# Pairing with a strand edge and covering a greasy patch: a minibinder for a dehydratase

This site on a dehydratase from Pseudomonadota poses a mixed chemical problem. An exposed strand edge offers backbone hydrogen bonds, which demand precise geometry. Beside it lie a partly hydrophobic helix and loops rich in proline, with charged side chains around the rim. A binder must cover the nonpolar surface without leaving buried polar groups unpaired.

Target sequence: MRFTIPPDHPCLPGHFPGHPVVPGVVVLEQVMTAIASADAVPAPWRLPQVKFLAPLLPGQEAEVRIEGAAPRWRFEVRHADAVLARGEIRSAAA

Starting minibinder, 89 residues: QSRKRFYELQRRTLELLLRASEEASEDEDVELIFDENGEPIDAVPAPKAEESIFKNMGQQFFGDGDFLDPSVRRKAREKIKEYDELLNQ

Structure prediction before any mutation:
Amino acid sequence: MRFTIPPDHPCLPGHFPGHPVVPGVVVLEQVMTAIASADAVPAPWRLPQVKFLAPLLPGQEAEVRIEGAAPRWRFEVRHADAVLARGEIRSAAA
Amino acid sequence: QSRKRFYELQRRTLELLLRASEEASEDEDVELIFDENGEPIDAVPAPKAEESIFKNMGQQFFGDGDFLDPSVRRKAREKIKEYDELLNQ
Repeated sequence: MRFTIPPDHPCLPGHFPGHPVVPGVVVLEQVMTAIASADAVPAPWRLPQVKFLAPLLPGQEAEVRIEGAAPRWRFEVRHADAVLARGEIRSAAA
Repeated sequence: QSRKRFYELQRRTLELLLRASEEASEDEDVELIFDENGEPIDAVPAPKAEESIFKNMGQQFFGDGDFLDPSVRRKAREKIKEYDELLNQ
């Protein structure tokens, strides 16, 4: 799944002045959308781990890559070949 | 509107993490629980993880921090108040 946050997105004001950066919760929202699209296992989902390695900037195209299958997935959020975030998702029902 | 939706998302995430951090011991972490819309709906106690939710989310909200630190919890309370003001206009 690919996404880009436009420079005028409402998530950017105040985050941070002079250095607009996409908030981590917005990145995680996109990861959850990708999980919902990639697998038939229903919500809710658990996030036991995440690491934010580098900021995602407005206008940068990001890609969510998901590996695994229920009850455990791993994800990466990438811009070009750089990993910006990674983590693990688990099915809460399992 | 999408600005209000974003403020609600930020506030909810902060509140869940703040409450969980106030109840956690120093050797605990948390798991965030999400619904089908990508909204966080709970934060539940978990064993300490290598890629800690408390640390990484604190970093994201505040640049550098860990929700287990009292100074980060103070910042979180202040930020929640700011979002409450924004949501009430």

All structures and binding effects here come from a model's computation, not from measurement.

At the start, binder residues 31–34 run along target Trp45–Leu47. The binder's first helix lies over target Pro10 and Val25, and its second faces target Val50–Phe52. Each variant is built on the running best and compared with it.

## 1. N56T

With N56T, computed binding goes down. Binder Asn56 hydrogen-bonds to the backbone of target Val50 and Phe52, whereas threonine keeps only the Val50 bond and stops packing on Lys51. It is probably too short to bridge the strand edge and too small to compensate by packing.

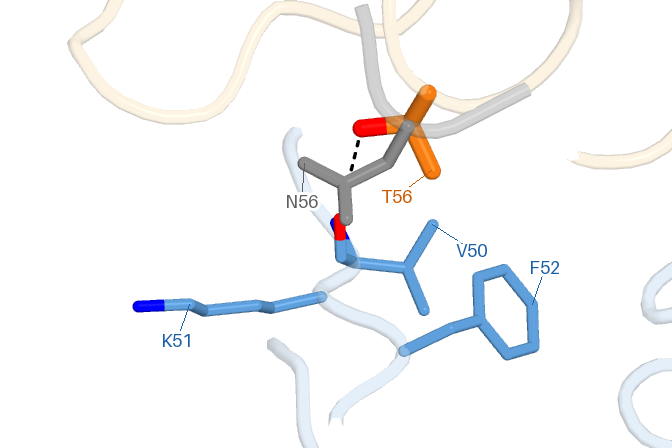
N56T beside target Val50, Lys51 and Phe52, with the old side chain gray, the new one orange and target residues blue. Each close-up shows one of several predicted models, with close polar atoms joined by dashes; the text goes by what most predictions agree on, which may be fewer bonds.

## 2. L32F, E51K, N56D

Combining L32F, E51K and N56D is computed to be strongly unfavorable. Binder Phe32 preserves leucine's contacts, but the new Lys51 loses the salt bridge to target Arg86 and the backbone bond to Val50. Binder Asp56, which cannot donate hydrogen bonds as an amide does, hardly engages the strand. Either polar loss could contribute.

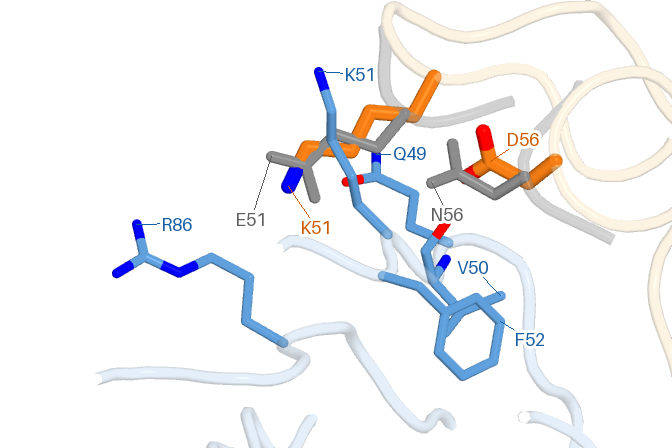
E51K and N56D near target Val50, Lys51, Phe52 and Arg86.

## 3. F6V, L32R, E51D

Under F6V, L32R and E51D, the modelled interface deteriorates sharply. No reliable placement emerges, so explanations are tentative. The mutations remove a ring from target Cys11, Pro23 and Val26, introduce charge by Leu47, and shorten the acid that reaches Arg86.

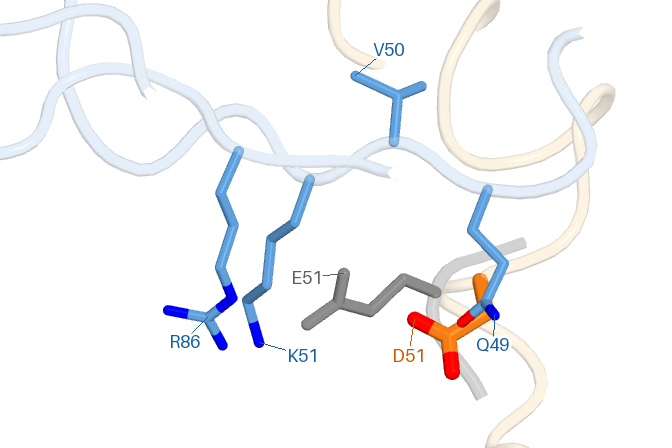
E51D laid onto the earlier pose, with target Val50, Lys51 and Arg86.

## 4. V30M, L32F, M57E

The variant carrying V30M, L32F and M57E is far inferior by the score. Its position on the target is uncertain. Binder Met57 packs on target Leu28 and Phe52, where a carboxylate would plausibly be costly to bury, but the other mutations may share responsibility.

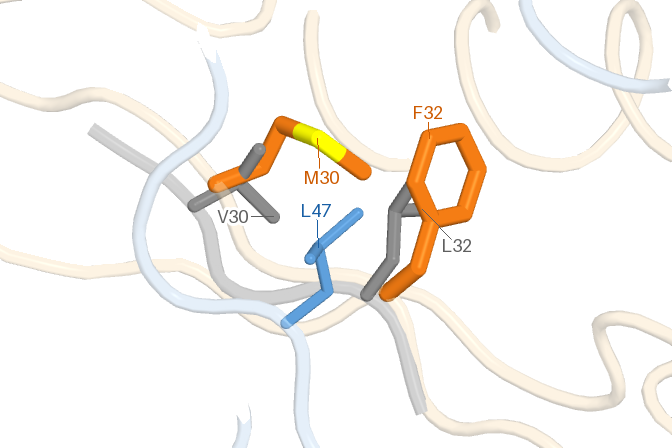
L32F and V30M near target Leu47.

## 5. S2V, R3L, M57Y

S2V, R3L and M57Y together send computed binding down. Binder Val2 and Leu3 both rest on target Pro10. Binder Tyr57 keeps target Leu28 and trades Phe52 for Leu47 and Val50. Its hydroxyl may suit these nonpolar surroundings poorly, although this variant cannot isolate that effect.

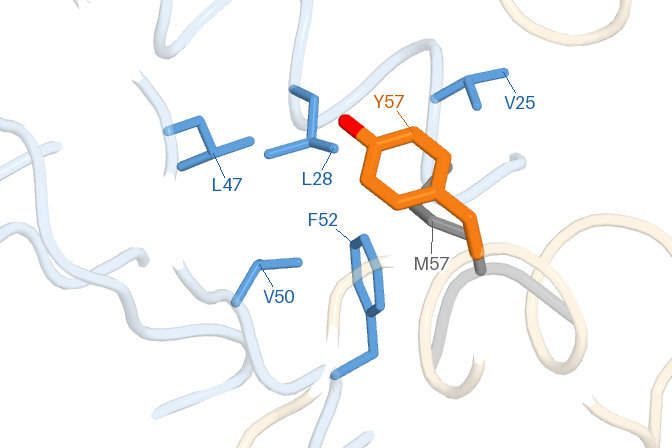
M57Y among target Leu28, Leu47, Val50 and Phe52.

## 6. D35Q, E36I, N56L

With D35Q, E36I and N56L, computed binding goes down steeply. The model cannot settle on a complex. Binder positions 35 and 36 only graze the target in the running best, so losing Asn56's hydrogen bonds is a suspect, though an altered binder loop is also possible.

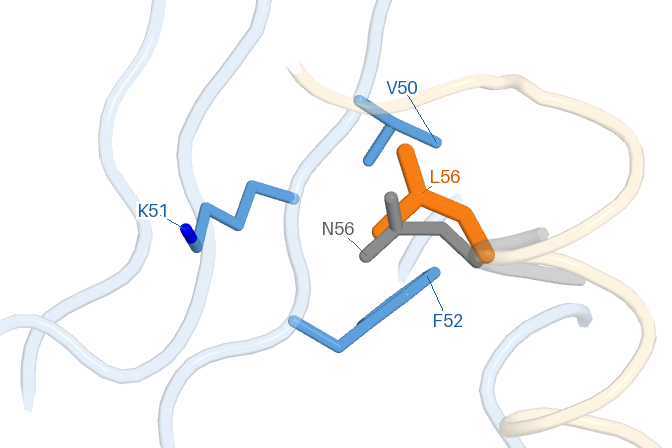
N56L laid onto the earlier pose, with target Val50, Lys51 and Phe52.

## 7. I53V

With I53V, the modelled interface improves. Binder Ile53 packs along target Leu47–Val50, while valine retains only Gln49, and binder Glu51 gains packing on target Arg86. The contacts do not readily explain the gain, though a smaller side chain might relieve crowding. This variant becomes the running best.

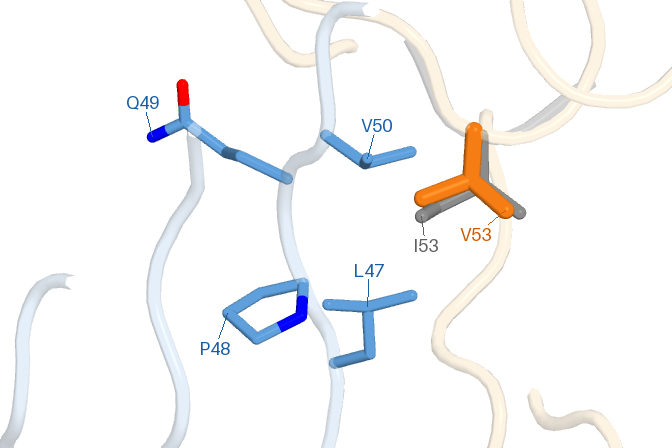
I53V beside target Leu47, Pro48, Gln49 and Val50.

## 8. R3Y, N37H, N56W

R3Y, N37H and N56W leave computed binding about level. Binder Tyr3 extends from target Pro10 to Pro13, and binder position 37 stays peripheral. Binder Trp56 gives up the hydrogen bonds but packs along target Val50–Phe52, perhaps compensating with its broad ring. The running best stays.

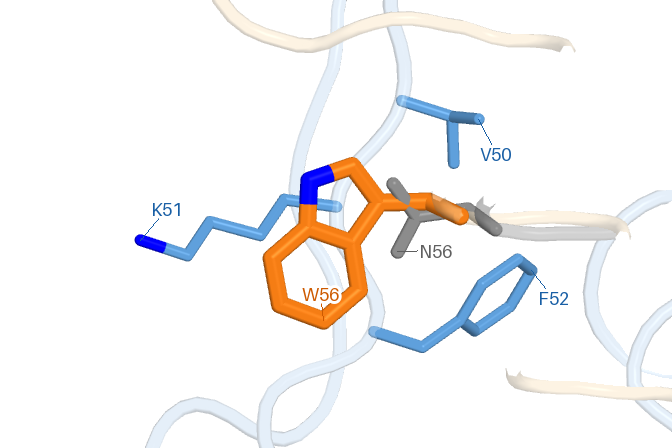
N56W against target Val50, Lys51 and Phe52.

## 9. E31V, D35W, N56E

The combination of E31V, D35W and N56E is computed to be highly unfavorable. No dependable pose is found. Valine cannot maintain binder Glu31's salt bridge to target Arg46, and glutamate at 56 could face backbone carbonyls with no hydrogen to donate. Their effects cannot be separated from the added tryptophan's.

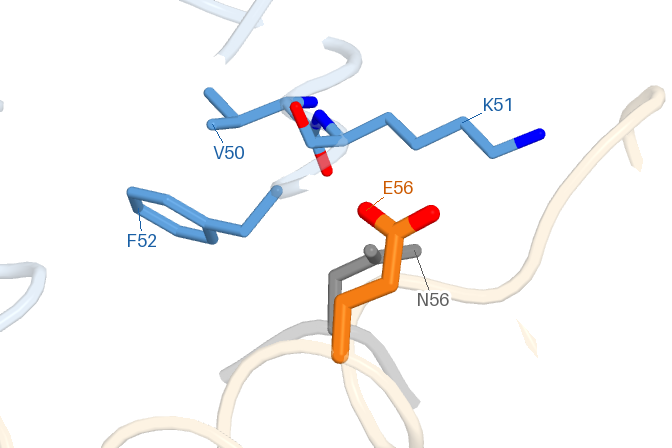
N56E near target Val50, Lys51 and Phe52.

## 10. G38H, M57F, S71E

With G38H, M57F and S71E, computed binding goes up. Binder Gly38 offers almost no contact, whereas histidine packs on target Glu29, Met32 and Thr33 and hydrogen-bonds to Thr33. Binder Phe57 adds target Val25 and Val50 to methionine's Leu28 and Phe52. Binder Glu71 makes no lasting contact. The two rings are the likely contributors, though neither is tested alone. All three mutations are carried forward.

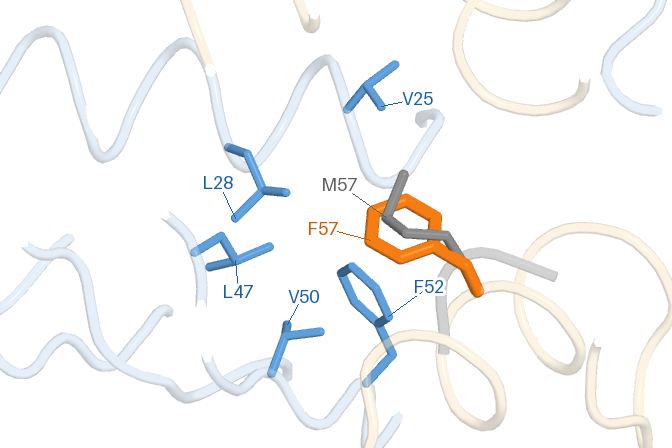
M57F among target Val25, Leu28, Val50 and Phe52.

## 11. K79R

K79R is computed to be roughly neutral. Binder Lys79 brushes target Gly14, and arginine brushes Phe16 instead. A swap that preserves charge at the margin apparently matters little, and it is not retained.

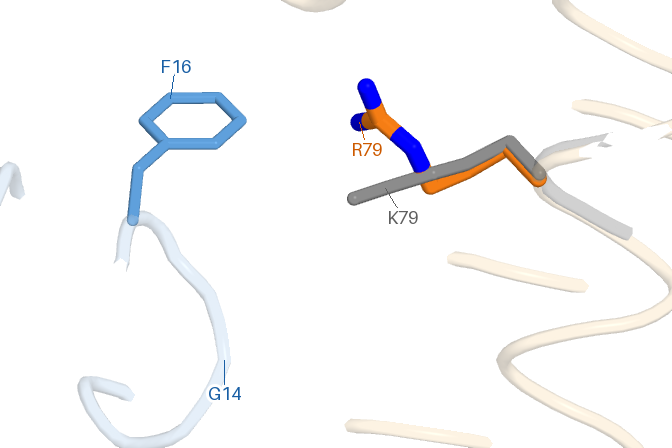
K79R near target Gly14 and Phe16.

## 12. Q60Y

The Q60Y variant is inferior by the score. Binder Gln60 hydrogen-bonds to the backbone of target Gly24. Tyrosine bonds to the Val22 backbone instead and adds packing on Val22 and Pro23. More contact does not help here, perhaps because the flexible amide fits Gly24 better.

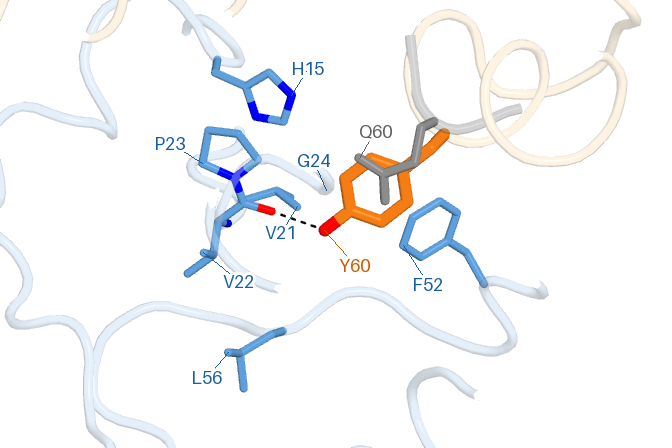
Q60Y beside target Val22, Pro23, Gly24 and Phe52.

## 13. N56F

After N56F, the modelled interface is essentially as good as before. The binder's new ring forfeits the hydrogen bonds but packs on target Gly24 and Val50–Phe52, while neighboring binder Phe57 loses target Val50 and Phe52. As with tryptophan, aromatic packing seems able to stand in for the amide's bonds. Asn56 stays in the running best.

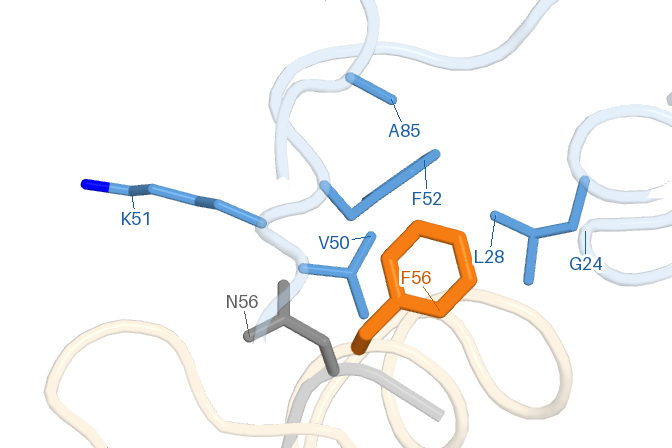
N56F against target Gly24, Val50, Lys51 and Phe52.

## 14. S2A, Y7V, F34L

S2A, Y7V and F34L are jointly computed to be unfavorable. Binder Ala2 still touches target Pro10, and Val7 loses an already faint contact. Binder Leu34 keeps the backbone bond to target Trp45 and the packing on Met32, but no longer reaches Leu47. Binder His38 also loses target Thr33. The smaller side chain at 34 may underfill the space between helix and strand.

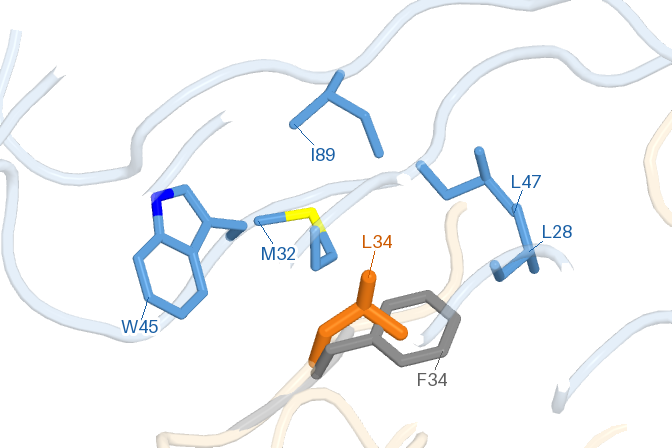
F34L among target Met32, Trp45 and Leu47.

## 15. Q10L

The Q10L variant is superior by the score. In the running best, binder Gln10 hydrogen-bonds to target His15 and packs on Pro23. Leucine packs on both, and binder Gln60 takes over the bond to His15. Binder Tyr7 also gains target Gly14, although some packing on Val25 is rearranged. Nonpolar cover is thus added while the histidine keeps a partner, a plausible reason for the gain. Leu10 joins the running best.

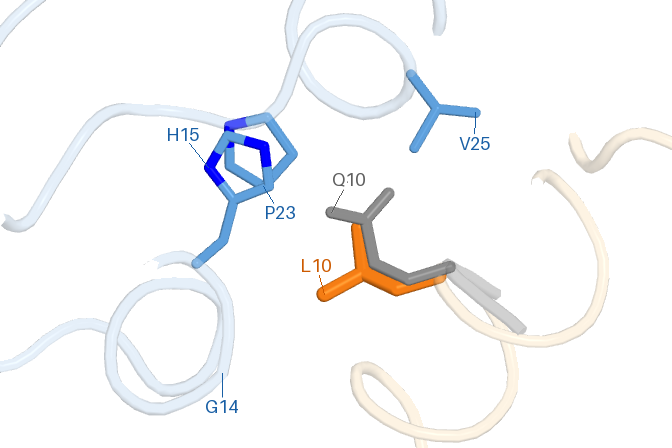
Q10L beside target Gly14, His15, Pro23 and Val25.

## 16. Y7L, L10Y, H38W

When Y7L, L10Y and H38W are introduced, the modelled interface deteriorates. Binder Leu7 loses target Gly14. Binder Tyr10 leaves target His15 and bonds to the Cys11 backbone, while binder Gln60 and Phe61 also lose His15. Binder Trp38 reaches target Ala36 but drops the bond to Thr33. The added bulk apparently fails to repay these losses.

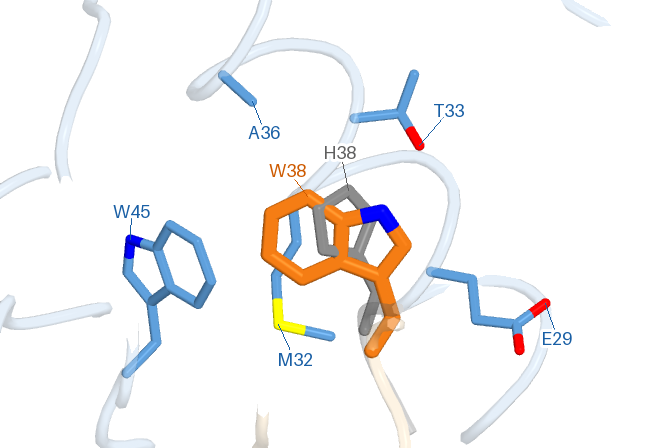
H38W against target Glu29, Met32, Thr33, Ala36 and Trp45.

## 17. L9F, D35E, F57Y

L9F, D35E and F57Y drive computed binding far down. The model offers no trustworthy arrangement. Tyrosine at binder position 57 again accompanies a loss, consistent with a poorly accommodated hydroxyl, but a ring at 9 could also crowd target Val25.

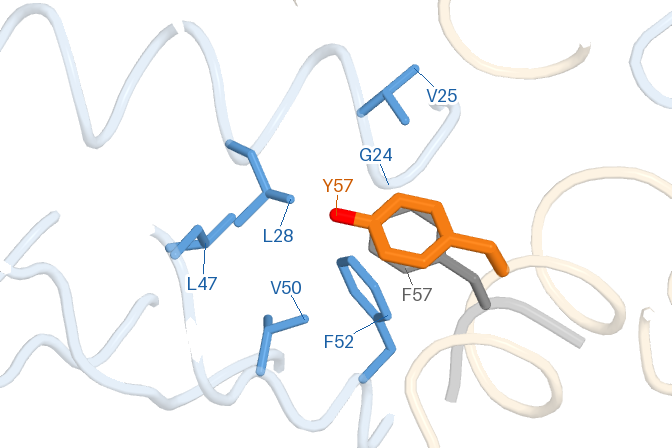
F57Y among target Leu28, Leu47, Val50 and Phe52.

## 18. L9M, E31N, F34Q

With L9M, E31N and F34Q, the variant is greatly inferior by the score. Its binding mode is unresolved. The mutations alter the packing on target Val25, remove the charge opposite Arg46, and make the side chain facing Met32 and Leu47 polar. Any of these might matter.

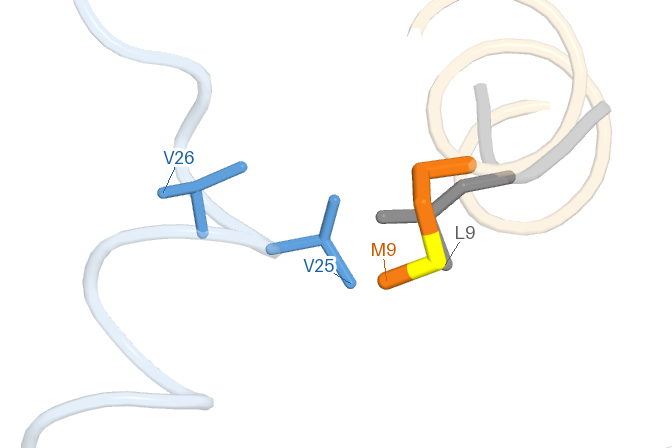
L9M laid onto the earlier pose, with target Val25 and Val26.

## What this target asks of a binder

The best design overall comes from variant 15 and carries Q10L, G38H, I53V, M57F and S71E. It is far superior to the start by the score, and its interface is predicted with confidence.

Final sequence: QSRKRFYELLRRTLELLLRASEEASEDEDVELIFDENHEPIDAVPAPKAEESVFKNFGQQFFGDGDFLDPEVRRKAREKIKEYDELLNQ

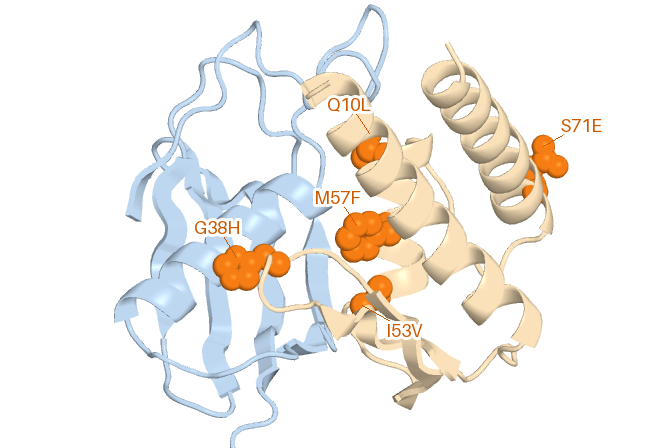
The final complex, with the target pale blue, the binder pale orange and side chains that differ from the start as orange spheres.

The predictions favor a binder strand whose residues 32 and 34 pair with the backbone of target Leu47 and Trp45, flanked by binder Glu31 and Glu51 opposite target Arg46 and Arg86. Nonpolar binder side chains cover the rest: Phe6 and Leu9 by target Val26 and Val25, Phe34 on Met32 and Leu47, and Phe57 on Leu28, Val50 and Phe52. Binder His38 adds packing and a bond to target Thr33. These preferences rest on contacts and combined mutations, so each is provisional.

Single mutations give firmer guidance. In the binder, the predictions favor leucine over glutamine at 10, valine over isoleucine at 53, and glutamine over tyrosine at 60. Position 56 accepts either an amide that bridges the strand edge or an aromatic ring that covers it, but fares worse with threonine.

More tentatively, the predictions argue against acids at 56, charge or a hydroxyl at 57, shrinking the rings at 6 and 34, and breaking the flanking salt bridges. Extra bulk is no dependable route to better computed binding, especially where it displaces a hydrogen bond.